# Designing a nanobody against a transposase surface

The surface this binder covers is mostly helical: an acidic stretch lies beside a hydrophobic patch and a pair of arginines. It belongs to a Mutator family transposase from Methylobacterium durans, possibly just one domain of it. Structures and outcomes here all come from computation, with no affinity ever measured.

Target sequence: MTPATRCSRTIEHLSALTTSDVAHRVVQALDELEDAYPDRSDRVIAMEDVLQTFVRSRAGKERKAPFARFVYVTINRRLSVVR

Starting nanobody (VHH): QVQLVESGGGLVQAEGSLRLSCLVSGDDSDVFGMGWYRQAPGKQREFVARINYRGSTSYADSVRGRFTISKDNSKKTLYLQMGSLQPEDTAVYYCRLSSFDRYWGQGTQVTVSS

A model of the two together, with the target as the first chain:
């Protein structure tokens, strides 16, 4: 299982949780994804893959939900720094 | 706006020890985790150690058992205690915070002589 697939599955699992630490866990999953790809080009590709997967997911389609907004904002901000 | 200042690097003999510090200043209310990374000449920057908001730690295999990450929330300082240093640990060490963004420090040079 690729790091991008693992990250996407983790985010999907977290979308079903109601715990107060979900934001921290999303951030940790993204940190682990980025750390798996030391090369900048590979890292951008992996992060865009996770974003695209989330856009198509059930949780990502709820675009105004706090969880979806948090994931979209976090990934996009990280992409702007990496690029 | 967050600023990170690493310190504690220097020249040390093999098998020696160093303690790196990373002072966090500015608005860190959204910080979810902290970590150390390093970049040796001609290599890509690599993960060294991470500590999350609950204090749980993880390490790269190459440093496990020799390095210890810790934090002092009251001083807004992240530490890396480095023991049993080897020449291959020679690198610029960077502190990084994780929030919506990931912030880098300027780096501190660690040089391990044989």
């Amino acid at each position: 299982m690729t790091p991008a697939t693992r990250c996407s599955r983790t985010i999907e699992h977290l979308s079903a949780l109601t715990t107060s630490d979900v934001a921290h866990r999303v951030v940790q999953a993204l940190d682990e994804l980025e750390d798996a790809y030391p090369d900048r080009s590979d890292r951008v590709i992996a992060m865009e893959d996770v974003l695209q997967t989330f856009v198509r997911s059930r949780a990502g389609k709820e675009r105004k939900a706090p969880f979806a907004r948090f994931v979209y904002v976090t990934i996009n901000r990280r992409l702007s720094v990496v690029r | 706006q967050v600023q990170l200042v690493e310190s504690g690097g220097g020249l040390v003999q093999a098998e020696g020890s160093l303690r790196l510090s990373c002072l966090v200043s500015g608005d860190d209310s959204d910080v979810f985790g902290m970590g150390w990374y390093r970049q040796a000449p001609g290599k890509q920057r690599e993960f060294v150690a991470r500590i999350n908001y609950r204090g749980s730690t993880s390490y790269a295999d190459s440093v496990r058992g020799r390095f210890t990450i810790s934090k002092d929330n009251s001083k807004k300082t992240l530490y890396l205690q480095m023991g049993s240093l080897q020449p291959e640990d020679t690198a610029v060490y960077y502190c990084r915070l994780s929030s919506f963004d990931r912030y880098w420090g300027q780096g501190t040079q660690v040089t391990v002589s044989s």

Residues are numbered sequentially along each chain, without an antibody numbering scheme. Each trial alters the incumbent, the best design so far, and is judged against it.

## The hydrophobic patch and its borders

Trial 1. Binder Phe32, in CDR1, rests against target Ala23, His24, Val27 and Phe70. What does F32Y do?

Result: Predicted binding is improved, and this variant becomes the incumbent. Tyrosine keeps the first three contacts, while Phe70 drops away here but returns in later models. The added hydroxyl finds no hydrogen bond partner on the target, so the contacts leave the gain unexplained.

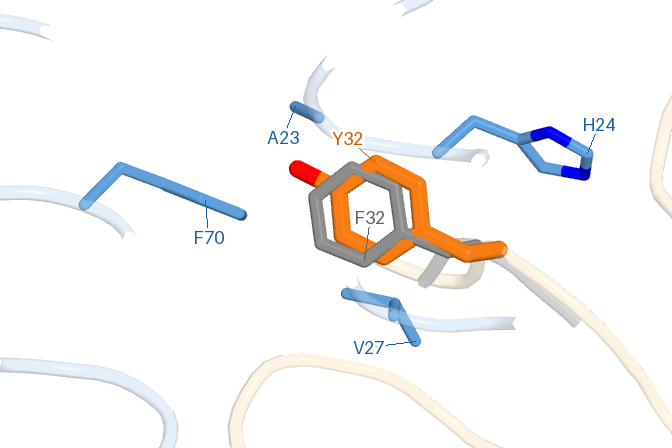
F32Y beside target Ala23, His24, Val27 and Phe70, with the old side chain gray, the new one orange and target residues blue. In every panel, a dashed line is a polar contact in that particular model; the text goes by what most predictions agree on, which may be fewer bonds.

Trial 2. How does G55D/D101G/R102S, spanning CDR2 and CDR3, fare?

Result: It is expected to enhance affinity, and all three substitutions are kept. Position 55 has no lasting target contact either way. Gly101 gives up the aspartate's salt bridge to target Arg77. Ser102 loses the arginine's bridges to target Asp31 and Asp35, along with its unfavorable closeness to target Arg78. Binder Arg96 now pairs with Asp31 and Glu34, though it too sits near Arg78. This handover may help, but no substitution can be credited individually.

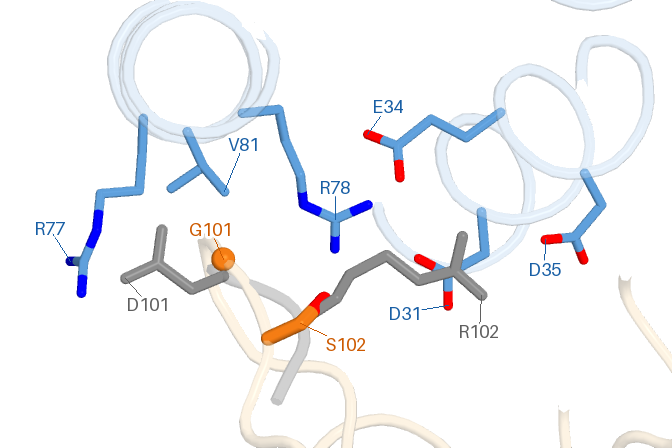
R102S and D101G with target Asp31, Glu34, Asp35, Arg77 and Arg78.

Trial 3. What follows from Y32I/F100G/G101S?

Result: The variant is expected to be a much weaker binder, and it cannot be placed reliably on the target. In the incumbent, Phe100 lies against target Phe70, Val73, Thr74 and Arg77, and Tyr32 covers the adjoining patch. Removing both rings probably strips away too much hydrophobic contact, although Ser101 may contribute.

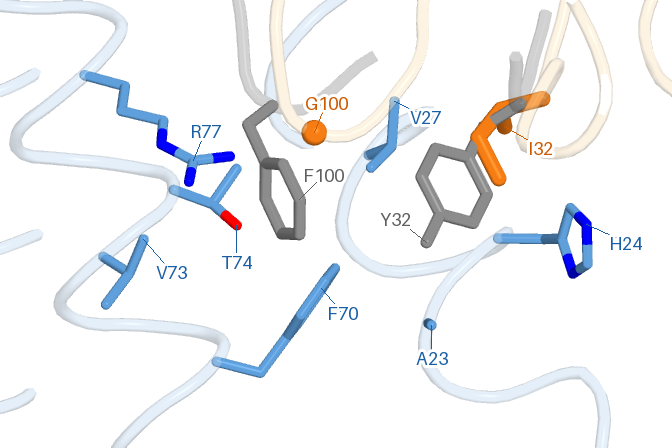
F100G and Y32I with target Val27, Phe70, Val73 and Arg77.

## Around target Asp31

Trial 4. How does Y32R/Y53M/S98Y, touching all three CDRs, compare?

Result: Predicted binding is sharply reduced, with no dependable model of the complex. Arg32 would bring charge to a largely nonpolar patch. Met53 cannot reproduce the tyrosine's hydrogen bond to target Asp21, and Tyr98 puts bulk where a small serine bonds to target Asp31. Any of these could be responsible.

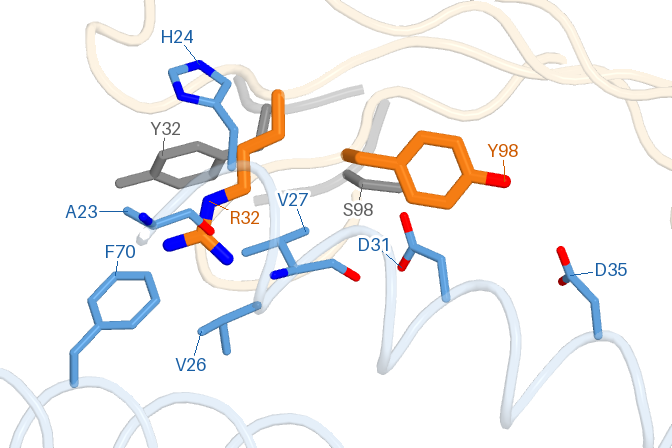
Y32R and S98Y overlaid on the incumbent's pose, near target Val27, Asp31 and Phe70.

Trial 5. What happens with R96V/F100S in CDR3?

Result: The pair is predicted to impair binding severely, leaving the binder's position uncertain. Valine cannot form Arg96's salt bridges to target Asp31 and Glu34, and serine offers little nonpolar surface to target Phe70 and Val73. The two effects cannot be separated.

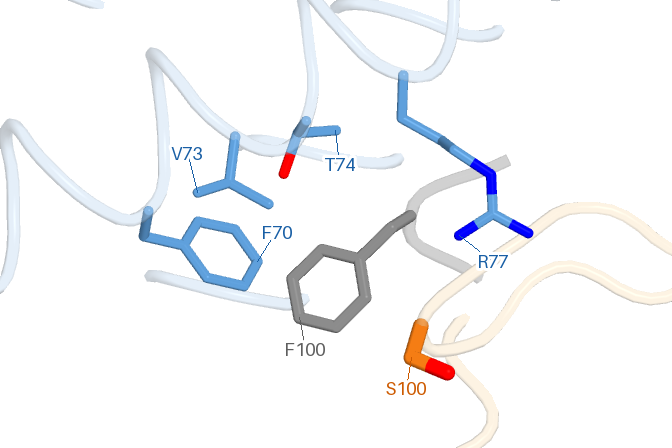
F100S overlaid on the incumbent's pose, with target Phe70, Val73, Thr74 and Arg77.

Trial 6. Both serine and asparagine can donate hydrogen bonds, so what does S98N do?

Result: It is expected to reduce affinity greatly, and no trustworthy pose emerges. Binder Ser98 bonds to target Asp31, and the longer amide may not fit the same space or geometry. Because this substitution stands alone, it shows that the position is sensitive.

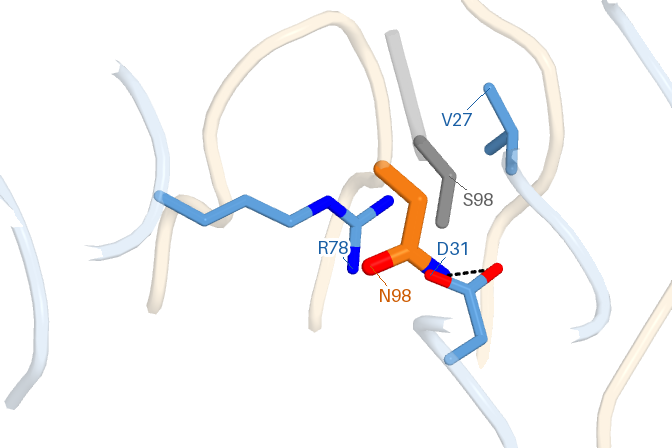
S98N with target Val27, Asp31 and Arg78.

## CDR2 and the neighboring CDR1

Trial 7. What comes of R50L/Y53L/R54K in CDR2?

Result: Predicted binding is heavily reduced, and the docking becomes unreliable. Leucines can replace neither Arg50's salt bridge to target Asp35 nor Tyr53's hydrogen bond to target Asp21. Lys54 retains the charge that pairs with Asp21, making the leucines the likelier cause.

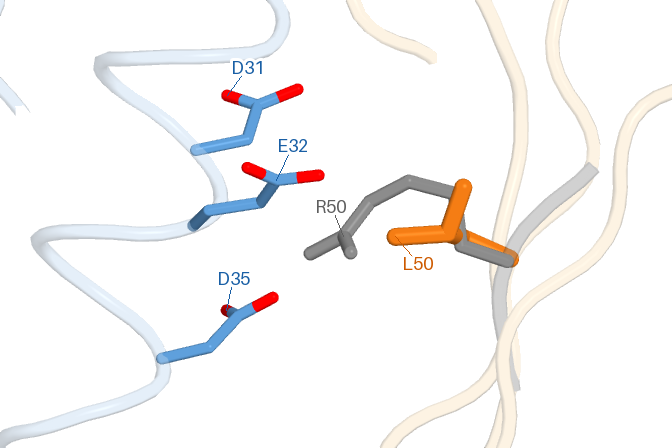
R50L overlaid on the incumbent's pose, with target Asp31, Glu32 and Asp35.

Trial 8. What is the effect of S58K, also in CDR2?

Result: This variant is expected to be a weaker binder. Ser58 has no steady partner, and the lysine only grazes target Glu32 without forming a salt bridge. The contacts do not account for the decline, but positive charge near an acid is evidently no guarantee of improvement.

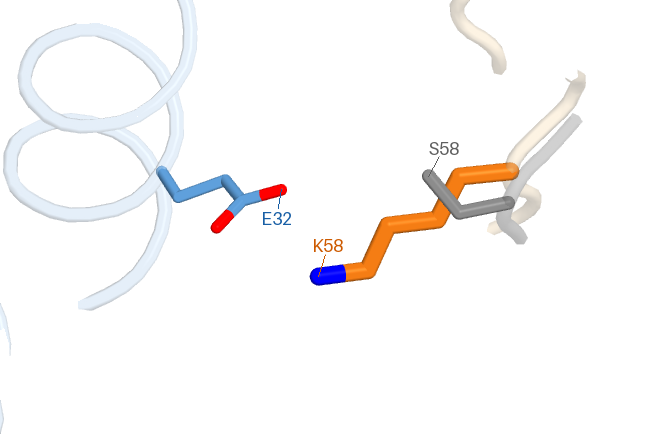
S58K near target Glu32.

Trial 9. Where does Y32N/Y53F lead?

Result: It is predicted to impair binding greatly, and no reliable complex is found. Asn32 is small and polar for the patch around target Val27 and Phe70. Phe53 keeps a ring for target His24 but lacks the hydroxyl that bonds to Asp21. Either loss could matter.

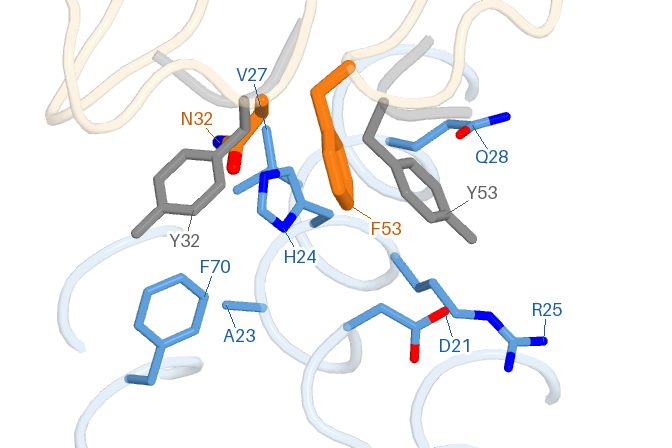
Y32N and Y53F overlaid on the incumbent's pose, with target Asp21, His24, Val27 and Phe70.

Trial 10. How does another ring, Y32H, compare?

Result: Predicted binding is reduced. Histidine still meets target Ala23, His24 and Val27, though not Phe70, and adds a hydrogen bond to His24. Binder Gly101 also gains a backbone bond to target Arg78. A smaller, more polar ring may cover this patch less well, outweighing the new bonds.

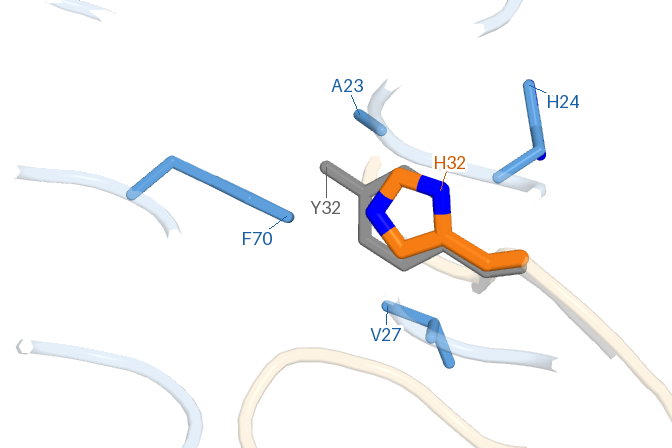
Y32H with target Ala23, His24, Val27 and Phe70.

Trial 11. What does R50Q/Y53V/S98E bring?

Result: The combination is expected to reduce affinity steeply, with no credible pose. Gln50 lacks the charge that pairs with target Asp35, Val53 cannot hydrogen bond to target Asp21 through its side chain, and Glu98 would face the like-charged target Asp31. All are plausible liabilities.

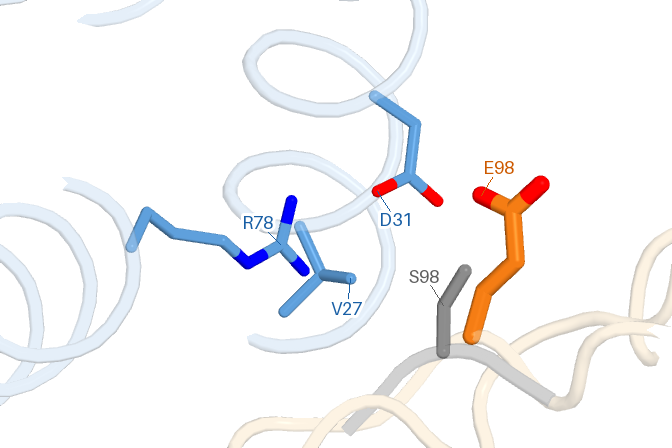
S98E overlaid on the incumbent's pose, with target Val27, Asp31 and Arg78.

## Around target Val27 and Gln28

Trial 12. Binder Gly33, in CDR1, has no lasting contact with the target. What does G33L do?

Result: The variant is expected to be a stronger binder and takes over as incumbent. Leucine settles against target Val27 and Gln28, probably filling space that glycine left empty. Binder Arg50 gains a salt bridge to target Glu32, while framework Gln44 loses its contacts with target Asp39.

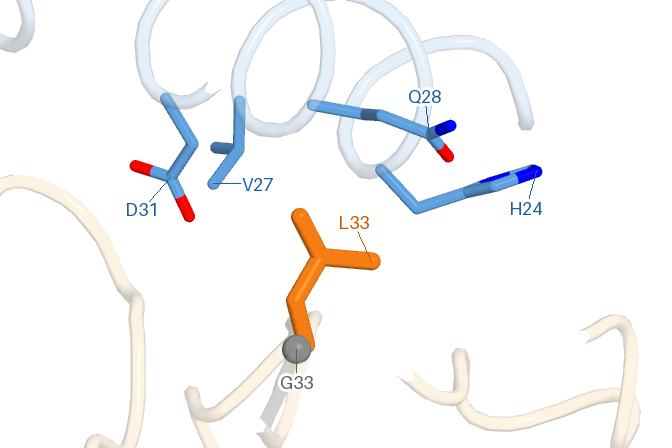
G33L with target His24, Val27, Gln28 and Asp31.

Trial 13. How does L33F/R50N fare?

Result: Predicted binding is drastically reduced, and the pose is no longer dependable. Phenylalanine may crowd the space that leucine fills. Asn50 also forfeits the arginine's salt bridges to target Glu32 and Asp35, so the ring cannot be blamed alone.

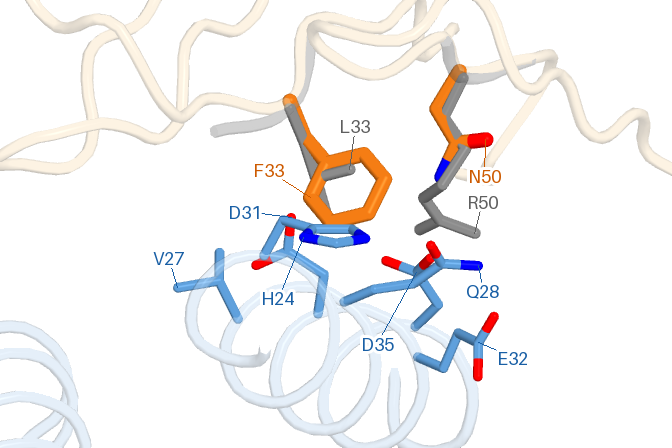
L33F and R50N overlaid on the incumbent's pose, with target Val27, Gln28, Glu32 and Asp35.

## The target's charged side chains

Trial 14. What happens with S58D/F100T, in CDR2 and CDR3?

Result: The pair is predicted to improve binding and is carried forward. Asp58, like the serine, has no steady target partner. Thr100 keeps contact with target Phe70, Val73 and Thr74, retains the backbone bond to Arg78, and hydrogen bonds to Arg77. Binder Tyr103 also bonds to Arg77, Gly101 bonds to Arg78, and Arg96 leans against Asp31. Binder Phe47 and Arg50 both lose target Asp35.

Threonine's methyl and hydroxyl may suit this boundary between nonpolar and charged surface, though Asp58 could share the credit. Position 100 evidently does not require a ring.

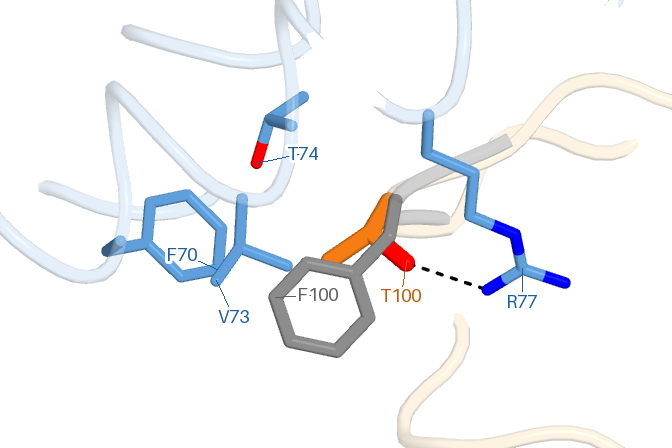
F100T with target Phe70, Val73, Thr74 and Arg77.

Trial 15. What does R50G do on its own?

Result: It is expected to make a far weaker binder, with no reliable placement. Glycine erases both Arg50's contact with target Gln28 and its salt bridge to Glu32. This supports the inference that losing the arginine also hurt the earlier leucine, glutamine and asparagine variants.

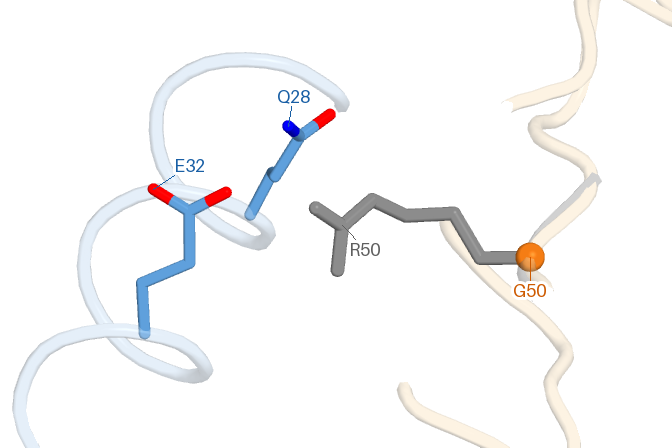
R50G overlaid on the incumbent's pose, with target Gln28 and Glu32.

Trial 16. What about R54K alone?

Result: Predicted binding is essentially unchanged, and the incumbent keeps Arg54. Lysine preserves the salt bridge to target Asp21, suggesting that either positive side chain serves here.

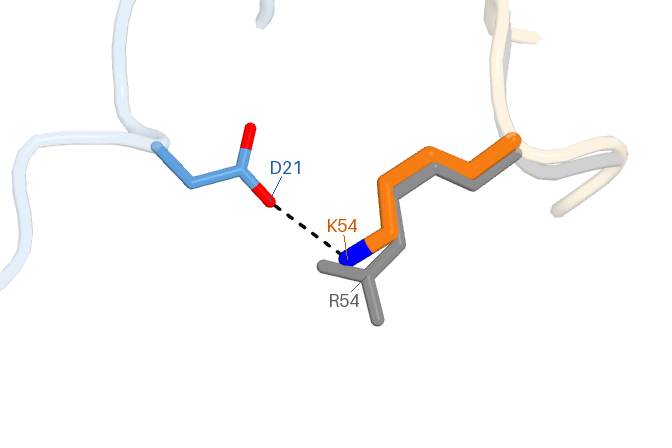
R54K with target Asp21.

## The whole interface

The best design comes from trial 14 and carries F32Y/G33L/G55D/S58D/F100T/D101G/R102S. It is expected to be a far stronger binder than the starting nanobody, and its interface is modelled with confidence.

Final sequence: QVQLVESGGGLVQAEGSLRLSCLVSGDDSDVYLMGWYRQAPGKQREFVARINYRDSTDYADSVRGRFTISKDNSKKTLYLQMGSLQPEDTAVYYCRLSSTGSYWGQGTQVTVSS

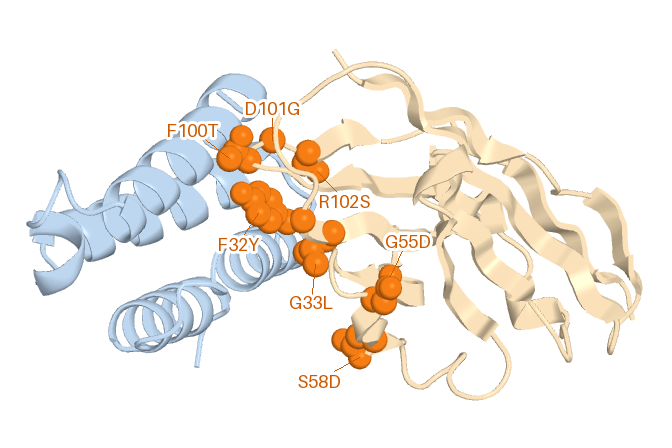
The final complex, with the target pale blue, the binder pale orange and side chains that differ from the start as orange spheres.

The predictions favor covering the target's Ala23, His24, Val27, Gln28 and Phe70 with tyrosine at binder position 32 and leucine at 33. At 100, threonine, tested only alongside Asp58, touches the hydrophobic patch while bonding to target Arg77. The backbone of binder residues 99 to 101 bonds to target Arg78.

For the target's acids, the predictions favor Arg50 opposite Glu32, Arg96 opposite Asp31 and Asp35, and a small Ser98 bonding to Asp31. Target Asp21 accepts arginine or lysine at 54 and a hydrogen bond from Tyr53, although that tyrosine and Arg96 are never changed in isolation.

The clearest things to avoid are histidine at 32, lysine at 58, asparagine at 98 and removal of the Arg50 side chain, each predicted to impair binding on its own.